# Designing a minibinder against a KsgA/Dim1 family methyltransferase

The target is a 16S ribosomal RNA methyltransferase of the KsgA/Dim1 family from Bordetella trematum.

Target sequence: MRISEHIHFYKELLRDPLAVSAIAPSAPGLATLMTAGVSPGNGLVMELGAGTGTLTRALLAKGVAESEIVLVESNPRFAALLRKQYAQSRIVEGDASKLPTLLHDVPRQIATVVSGLPLRSMPRRVIHNILDGAFRHLRPDGSFYQFTYGFKCPVPADTLHHLGLRAERVGRVILNAPPATVYRIELRR

Starting binder sequence: MQEFYRMLMRRFKRNAGWYIEFVVEAGDGGLTKEERSLTLAMIRTNIRLYYMSKRMLEKVIAEEAQ

Computed backbone of the complex, before any changes:
Amino acid sequence: MRISEHIHFYKELLRDPLAVSAIAPSAPGLATLMTAGVSPGNGLVMELGAGTGTLTRALLAKGVAESEIVLVESNPRFAALLRKQYAQSRIVEGDASKLPTLLHDVPRQIATVVSGLPLRSMPRRVIHNILDGAFRHLRPDGSFYQFTYGFKCPVPADTLHHLGLRAERVGRVILNAPPATVYRIELRR
Amino acid sequence: MQEFYRMLMRRFKRNAGWYIEFVVEAGDGGLTKEERSLTLAMIRTNIRLYYMSKRMLEKVIAEEAQ
Repeated sequence: MRISEHIHFYKELLRDPLAVSAIAPSAPGLATLMTAGVSPGNGLVMELGAGTGTLTRALLAKGVAESEIVLVESNPRFAALLRKQYAQSRIVEGDASKLPTLLHDVPRQIATVVSGLPLRSMPRRVIHNILDGAFRHLRPDGSFYQFTYGFKCPVPADTLHHLGLRAERVGRVILNAPPATVYRIELRR
Repeated sequence: MQEFYRMLMRRFKRNAGWYIEFVVEAGDGGLTKEERSLTLAMIRTNIRLYYMSKRMLEKVIAEEAQ
């Protein structure tokens, strides 16, 4: 096969915006929804499941100080990378279902939680513990932002009810592979 | 080049599966008209791209067999 046939295939693929979304999904769209309630100087922001720092970079781009970010990551390799990249942030290496133990010495109530955790694939008990621990450290008016690859809120309705929480859909990114939905979870009033 | 087109085929098949699951989970009233239209368009696009990639793979296999 001639190299020109490969080039023609690439050019055809790149002409279609839907095809481009299939190979290069938009991370900025999801990050925008996930950080919708975040303001610089409004208190600590805690990121659960920080990974390689994609959402961390979005927080910094919104003007949140590195020192105002608490990063929770259970994977030692990702935690090590985060410590190198975000020296002024507090890096908590641990299981987000154990937040009360991990955060016993956090000096301020948290303004916002941003969660990259795959709650949809977790046992209900683990989801309960993550939310319970997070809301013990959030301010009463604080918000918990969660994305999911799928349609429904990944927190079971009976978990929300039991913990006195409500979930509202912030938005969806359809041109993402997979499509993503963002929820804001808060104390029920 | 075989590996590249095989990777594309796997990606587009997986993508189509994700969008199909999304529509099924949403049901009749779960998506706005615009959201549903765009989701269906993404299913069609990924299926088309899968078969475009398969055609390219078949050409590469045939040429390398010579």

Every structure and binding outcome described here is a computational prediction, not a measurement.

## Round 1: Thr39Arg and Glu63Pro

Both substitutions fall in the binder's second helix, where Thr39 grazes target Ile174 and Glu63 brushes target Met1 and Arg2.

The variant ranks far lower than the starting design, which remains the reference, the best design so far. No reliable binding pose emerges. Proline may disrupt the helix, or the long arginine may crowd the interface.

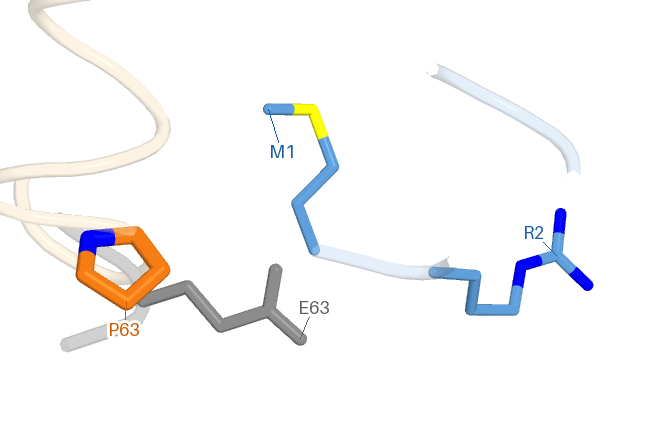
Glu63Pro near target Met1 and Arg2, with the old side chain gray, the new one orange and target residues blue. In every panel, a dashed line is a polar contact in that particular model; only those that persist from model to model count as bonds in the text.

## Round 2: Met1Leu, Tyr5Val and Tyr19Leu

The binder's Met1 rests on target His6. In the first helix, Tyr5 hydrogen-bonds to that histidine and packs against it and target Phe9. Binder Tyr19 lies on target Ile174 and Pro179 and hydrogen-bonds to the backbone of Ile174 and Asn176.

Predicted binding is much weaker, with no dependable pose. Valine and leucine cannot supply the tyrosines' side-chain hydrogen bonds, a plausible cause, though no single substitution is isolated.

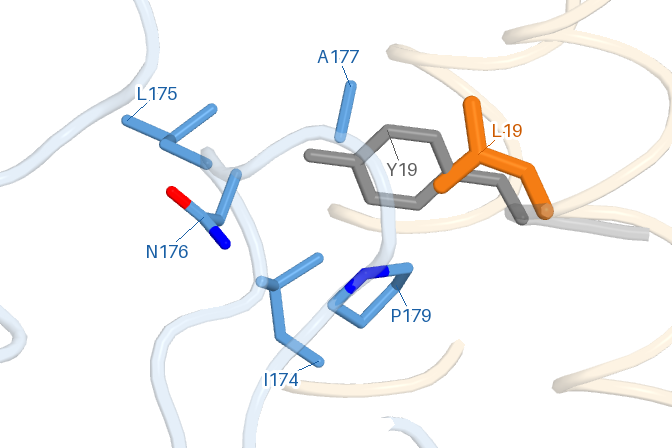
Tyr19Leu beside target residues Ile174 to Ala177 and Pro179.

## Round 3: Val23Phe and Ala62Arg

Neither Val23, in the binder's first helix, nor Ala62, in its second, has a lasting contact with the target.

The ranking barely moves, so the reference stays. The larger replacements also stay clear of the target, which probably explains their small effect.

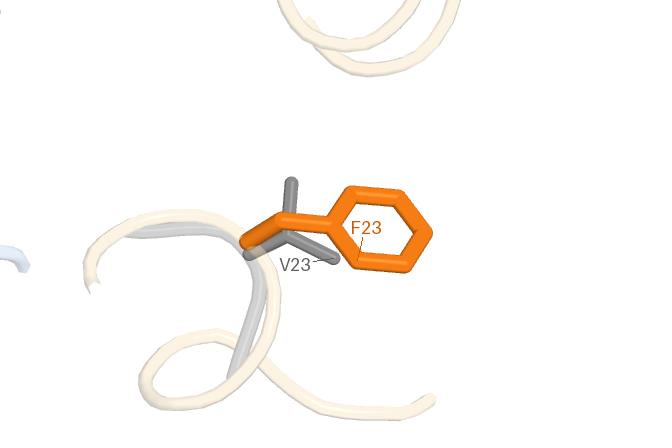
Val23Phe, with no target residue close enough to draw.

## Round 4: Lys54Arg

Lys54, in the binder's second helix, does not consistently touch the target.

The substitution is computed to be neutral and is not kept. Arginine preserves the charge and likewise finds no partner on the target.

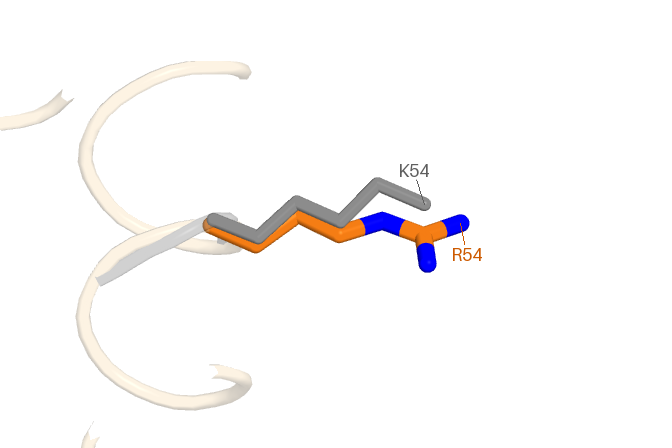
Lys54Arg, with no target residue within drawing range.

## Round 5: Arg6Lys, Thr32Ser and Arg48Lys

Binder Arg6, in the first helix, and Thr32, in the connecting loop, have no regular target contacts. Arg48, in the second helix, forms a salt bridge with target Asp16.

This variant ranks level with the reference, which is retained. None of the new side chains engages the target steadily, and binder Lys59 also loses its salt bridge to target Glu5. Both charge pairs seem dispensable, perhaps because water competes for them.

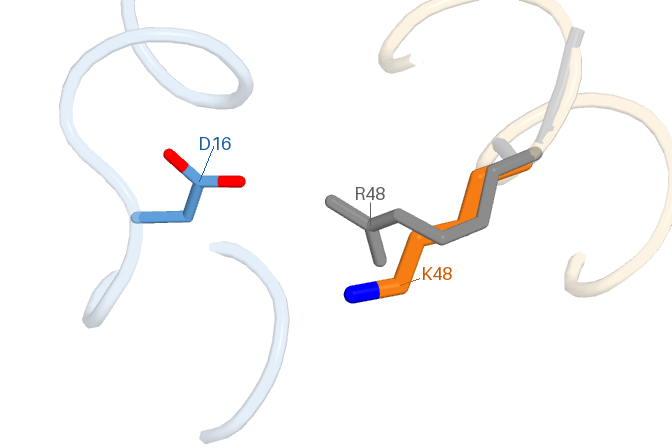
Arg48Lys next to target Asp16.

## Round 6: Arg11Ile

From the binder's first helix, Arg11 leans on target Ile23 and hydrogen-bonds to its backbone.

Predicted binding is essentially unchanged, and the reference stands. Isoleucine only skims target Ala22, so the arginine's contacts apparently contribute little.

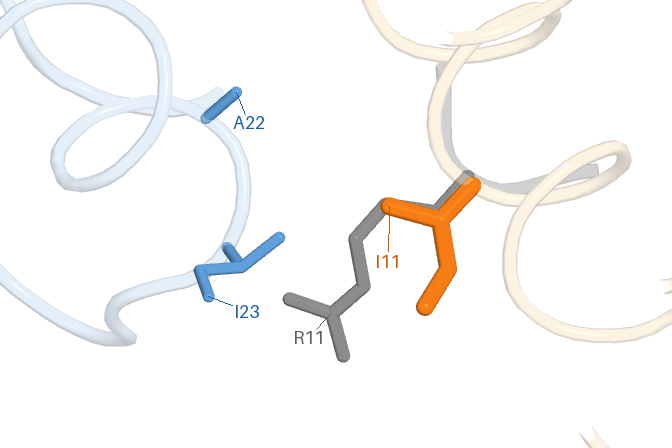
Arg11Ile alongside target Ala22 and Ile23.

## Round 7: Met42Tyr, Leu49Phe and Glu63Trp

Along the binder's second helix, Met42 sits against target Leu18, Ala22 and Leu175. Leu49 touches target Ala19, and Glu63 barely reaches target Met1 and Arg2.

The modelled interface improves, and this variant becomes the reference. Tyr42 keeps the methionine's partners, while Phe49 spreads across target Glu12, Leu13, Asp16 and Ala19. Trp63 lies against target Arg2, Glu5 and His6, with a backbone hydrogen bond to Arg2. The broader coverage by aromatic rings probably helps, although the credit cannot be divided here.

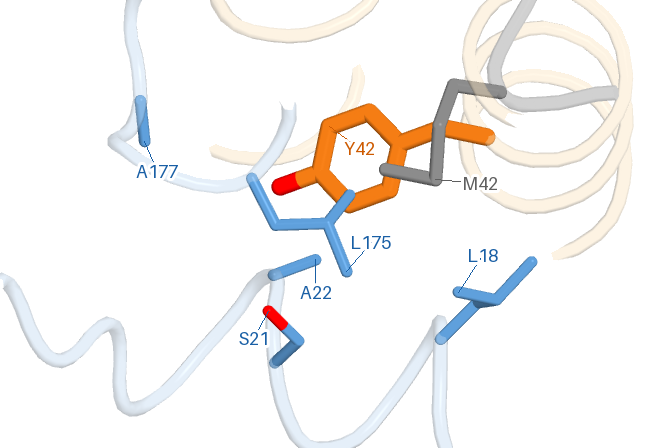
Met42Tyr among target Leu18, Ser21, Ala22, Leu175 and Ala177.

## Round 8: Tyr5Phe, Glu25Arg and Glu35Asn

Binder Tyr5 packs on target His6 and Phe9 and hydrogen-bonds to His6. Glu25, in the first helix, pairs with target Arg120, lies against Gly150 and Phe151, and hydrogen-bonds to the Phe151 backbone. Glu35, in the second helix, pairs with target Arg172 and touches Ile174.

The combination is computed to be strongly unfavorable and yields no trustworthy pose. It removes a hydroxyl and two negative charges while placing a positive charge near target arginines. Any of these could be responsible.

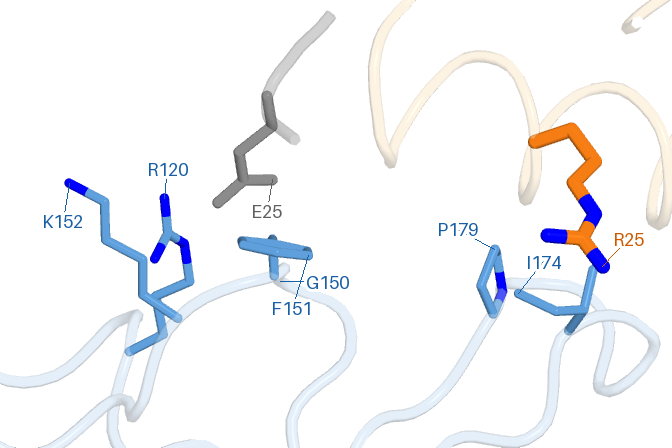
Glu25Arg, overlaid on the reference pose, near target Arg120, Gly150, Phe151 and Lys152.

## Round 9: Glu25Asp, Tyr42Gly and Phe49Tyr

Binder Glu25 contacts target Arg120, Gly150 and Phe151. Tyr42 covers target Leu18, Ala22 and Leu175, and Phe49 covers target Glu12, Leu13, Asp16 and Ala19.

The design ranks much lower. Asp25 keeps only the salt bridge, and Gly42 scarcely touches target Leu18. Tyr49 retains its neighbors and adds a hydrogen bond to the backbone of target Glu12. Glycine is the leading suspect, since it uncovers a hydrophobic patch and tends to destabilize helices.

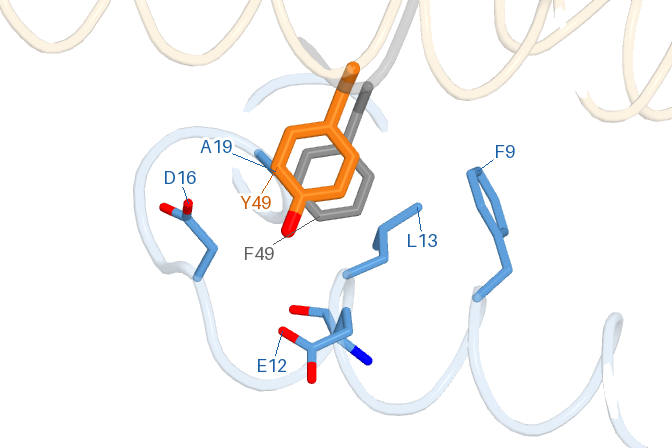
Phe49Tyr against target Phe9, Glu12, Leu13, Asp16 and Ala19.

## Round 10: Leu8Ile, Glu35Met and Met56Ile

Leu8, in the binder's first helix, rests on target Phe9. In the second helix, Met56 contacts target Glu5, His6 and Phe9, while Glu35 engages target Arg172 and Ile174.

The variant is predicted to bind far more weakly, and its placement is uncertain. Methionine cannot form the salt bridge, and isoleucines, which branch close to the backbone, may fit poorly around target Phe9.

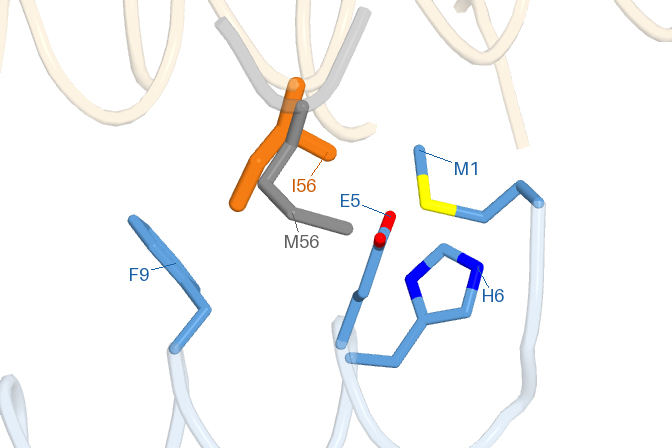
Met56Ile facing target Met1, Glu5, His6 and Phe9.

## Round 11: Tyr5Thr

Binder Tyr5 lays its ring against target His6 and Phe9 and hydrogen-bonds to His6.

The modelled interface deteriorates sharply. Threonine makes no stable target contact, and new packing by binder Leu8 and Phe49 does not compensate. This lone substitution shows that Tyr5 matters to the prediction. The earlier valine and phenylalanine variants are consistent with a need for both ring and hydroxyl, though they carry other substitutions.

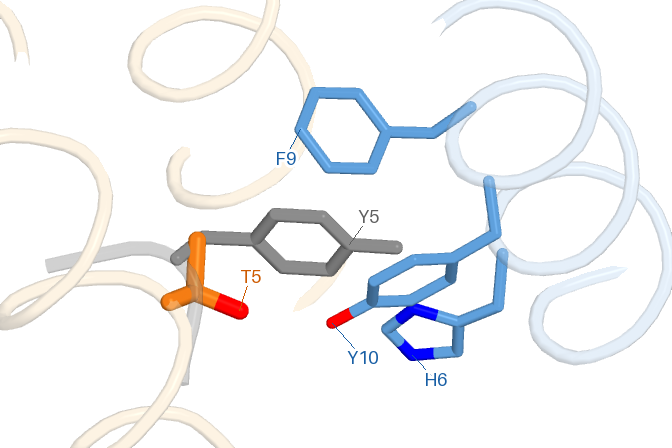
Tyr5Thr near target His6, Phe9 and Tyr10.

## Round 12: Tyr19His and Gly30Trp

Binder Tyr19 now packs on target Ile174, Ala177, Pro178 and Pro179, hydrogen-bonding to the backbone of Ile174 and Ala177. Gly30, in the binder's loop, only grazes target Phe151 and Arg172.

The pair ranks higher and is carried forward as the reference. His19 retains the bond to target Ile174 and the packing on Pro179. Trp30 settles against target Phe151 and Lys152 and makes a backbone hydrogen bond to Arg172. The added tryptophan surface may outweigh the contacts given up by the smaller histidine, but neither is tested alone.

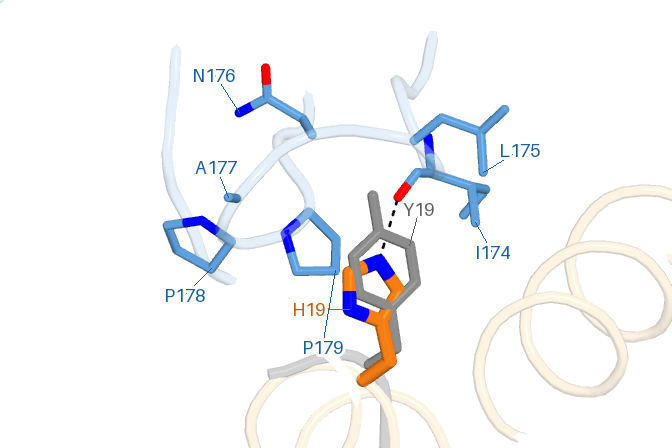
Tyr19His beside the target stretch from Ile174 to Pro179.

## Round 13: Glu25Leu and Val60Met

In the current reference, binder Glu25 simply packs on target Phe151. Val60, in the second helix, just reaches target His6.

The modelled interface is about as good as before, so neither substitution is kept. Leu25 also rests on target Phe151, suggesting that this position needs no charge here. Met60 extends to target Met1 and His6 without evident benefit.

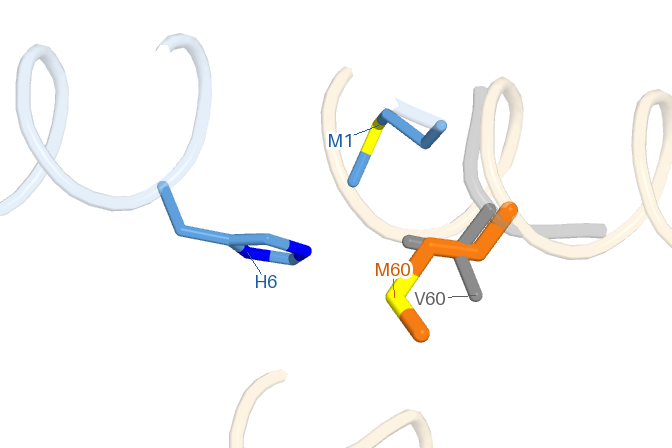
Val60Met near target Met1 and His6.

## Round 14: Glu35Arg and Asn46His

Binder Glu35 forms salt bridges with target Arg169 and Arg172 and packs on Arg172 and Ile174. Asn46, further along the helix, lightly touches target Ala22.

The ranking falls steeply, and no convincing pose is found. Charge reversal probably turns attraction into repulsion. Asparagine, methionine and arginine at position 35 all accompany a lost pose, which points to a need for the acid, although each comes with other substitutions.

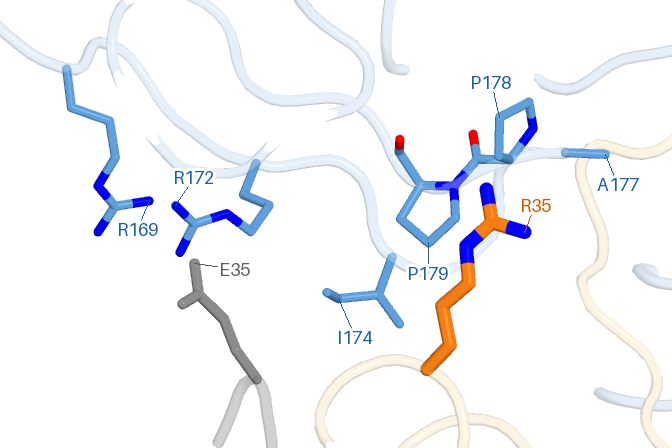
Glu35Arg, superposed on the reference pose, near target Arg169, Arg172 and Ile174.

## Round 15: His19Glu and Phe49Gln

Binder His19 hydrogen-bonds to the backbone of target Ile174 and touches Pro179. Phe49 lies over target Glu12, Leu13, Asp16 and Ala19.

These substitutions are computed to be highly unfavorable, leaving the pose unresolved. Glutamate normally cannot donate a hydrogen bond to a backbone carbonyl as histidine and tyrosine can, and glutamine offers less nonpolar surface than phenylalanine or leucine. Either loss could account for the result.

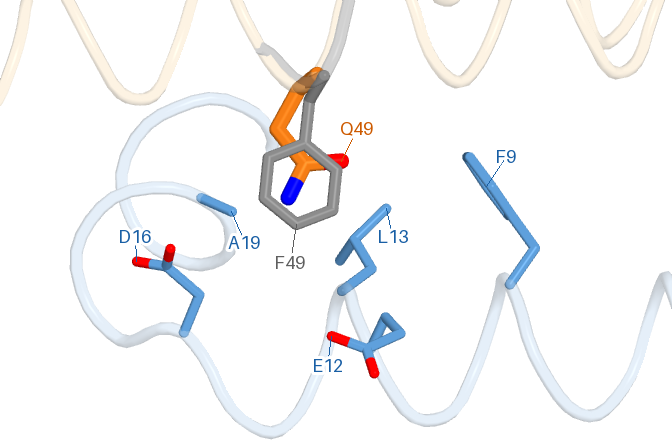
Phe49Gln, placed on the reference pose, by target Phe9, Glu12, Leu13, Asp16 and Ala19.

## Round 16: Tyr42Met

This restores the starting residue where binder Tyr42 covers target Leu18, Ala22 and Leu175.

The design ranks about the same, and Tyr42 stays. Methionine still reaches target Leu18 and Leu175, so a large hydrophobic side chain seems sufficient. The gain in round 7 therefore more likely comes from Phe49, Trp63 or both.

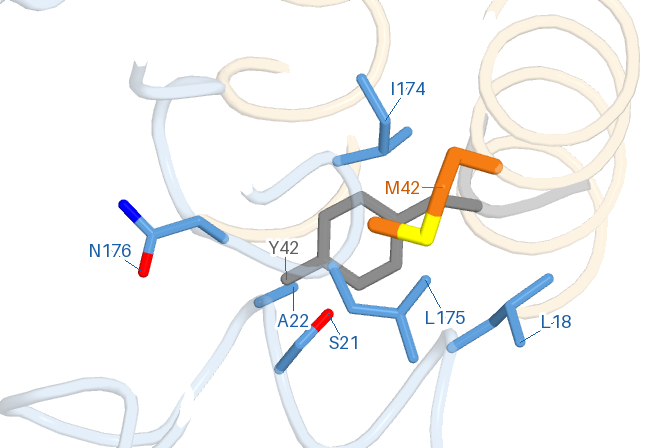
Tyr42Met surrounded by target Leu18, Ser21, Ala22 and Ile174 to Asn176.

## Round 17: Phe22Val, Glu25Phe and Phe49His

In the binder's first helix, Phe22 packs on target Phe151, Arg172 and Pro179, and Glu25 on Phe151. Binder Phe49 spans target Glu12, Leu13, Asp16 and Ala19.

Binding is predicted to be much weaker. Val22 and Phe25 touch only target Phe151. His49 keeps target Leu13 and Ala19 and hydrogen-bonds to Asp16, but loses Glu12. Binder Trp30 and Glu35 also lose their polar bonds to target Arg172. Shrinking Phe22 may loosen this region, though the other substitutions could contribute.

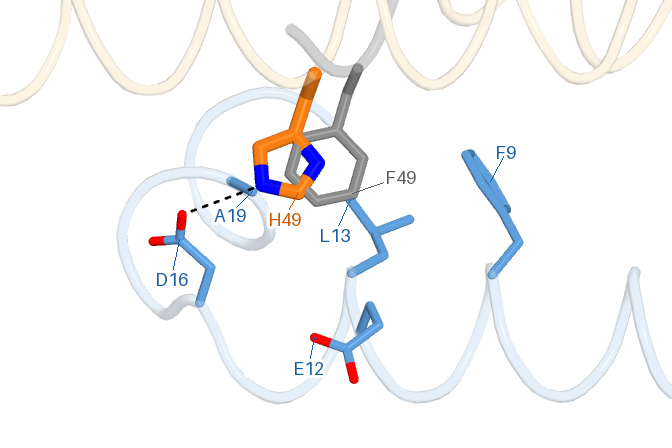
Phe49His opposite target Phe9, Glu12, Leu13, Asp16 and Ala19.

## Round 18: Trp18Leu

Trp18, in the binder's first helix, rests on target Ala177 and Pro178.

The variant is predicted to bind more tightly and becomes the reference. Leucine keeps the same partners, so its own contacts do not explain the gain. Binder His19 adds a hydrogen bond to the backbone of target Asn176 and binder Leu31 regains target Phe151, while Phe22 loses target Arg172. A smaller side chain may let its neighbors settle better.

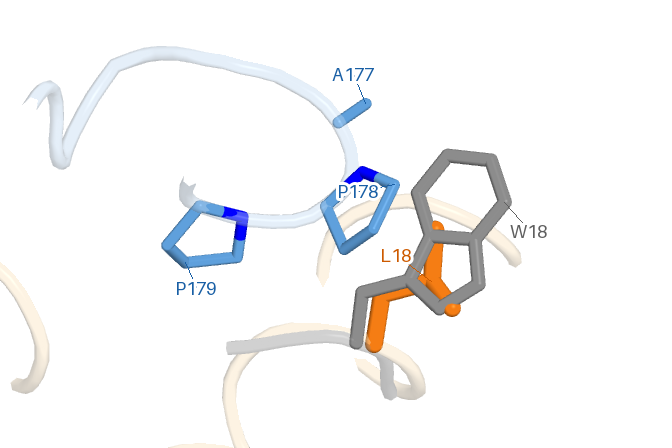
Trp18Leu beside target Ala177, Pro178 and Pro179.

## The resulting design

The best design overall carries Trp18Leu, Tyr19His, Gly30Trp, Met42Tyr, Leu49Phe and Glu63Trp. It ranks far higher than the start, and its interface is predicted with confidence.

Final binder sequence: MQEFYRMLMRRFKRNAGLHIEFVVEAGDGWLTKEERSLTLAYIRTNIRFYYMSKRMLEKVIAWEAQ

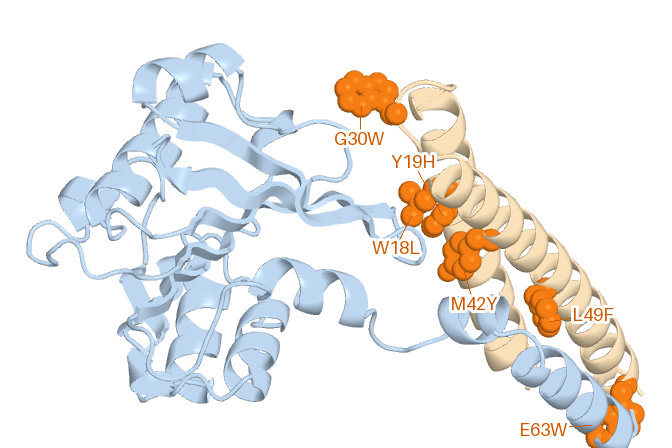
The whole final complex, with the target pale blue, the binder pale orange and side chains that differ from the start as orange spheres.

## What this target wants from a binder

Against the target's N-terminal helices, the predictions favor broad, largely nonpolar packing. The clearest case is binder Tyr5 on target His6 and Phe9. Binder position 42 suits tyrosine or methionine over target Leu18 and Leu175, and position 49 suits phenylalanine over target Leu13 and Ala19. Trp63 may help near the target's N-terminus, though its contacts shift between models.

Around target Phe151 and Arg169 to Pro179, the predictions favor leucine over tryptophan at binder position 18. Combined substitutions also suggest a hydrogen-bonding ring at 19, large aromatics at 22 and 30, and glutamate at 35 facing the target arginines.

The predictions argue against shrinking Tyr5 and, less directly, against a small residue at 22, glycine at 42, a polar residue at 49, loss of the acid at 35 or proline within a helix. Substitutions at positions that never reach the target bring no computed gain.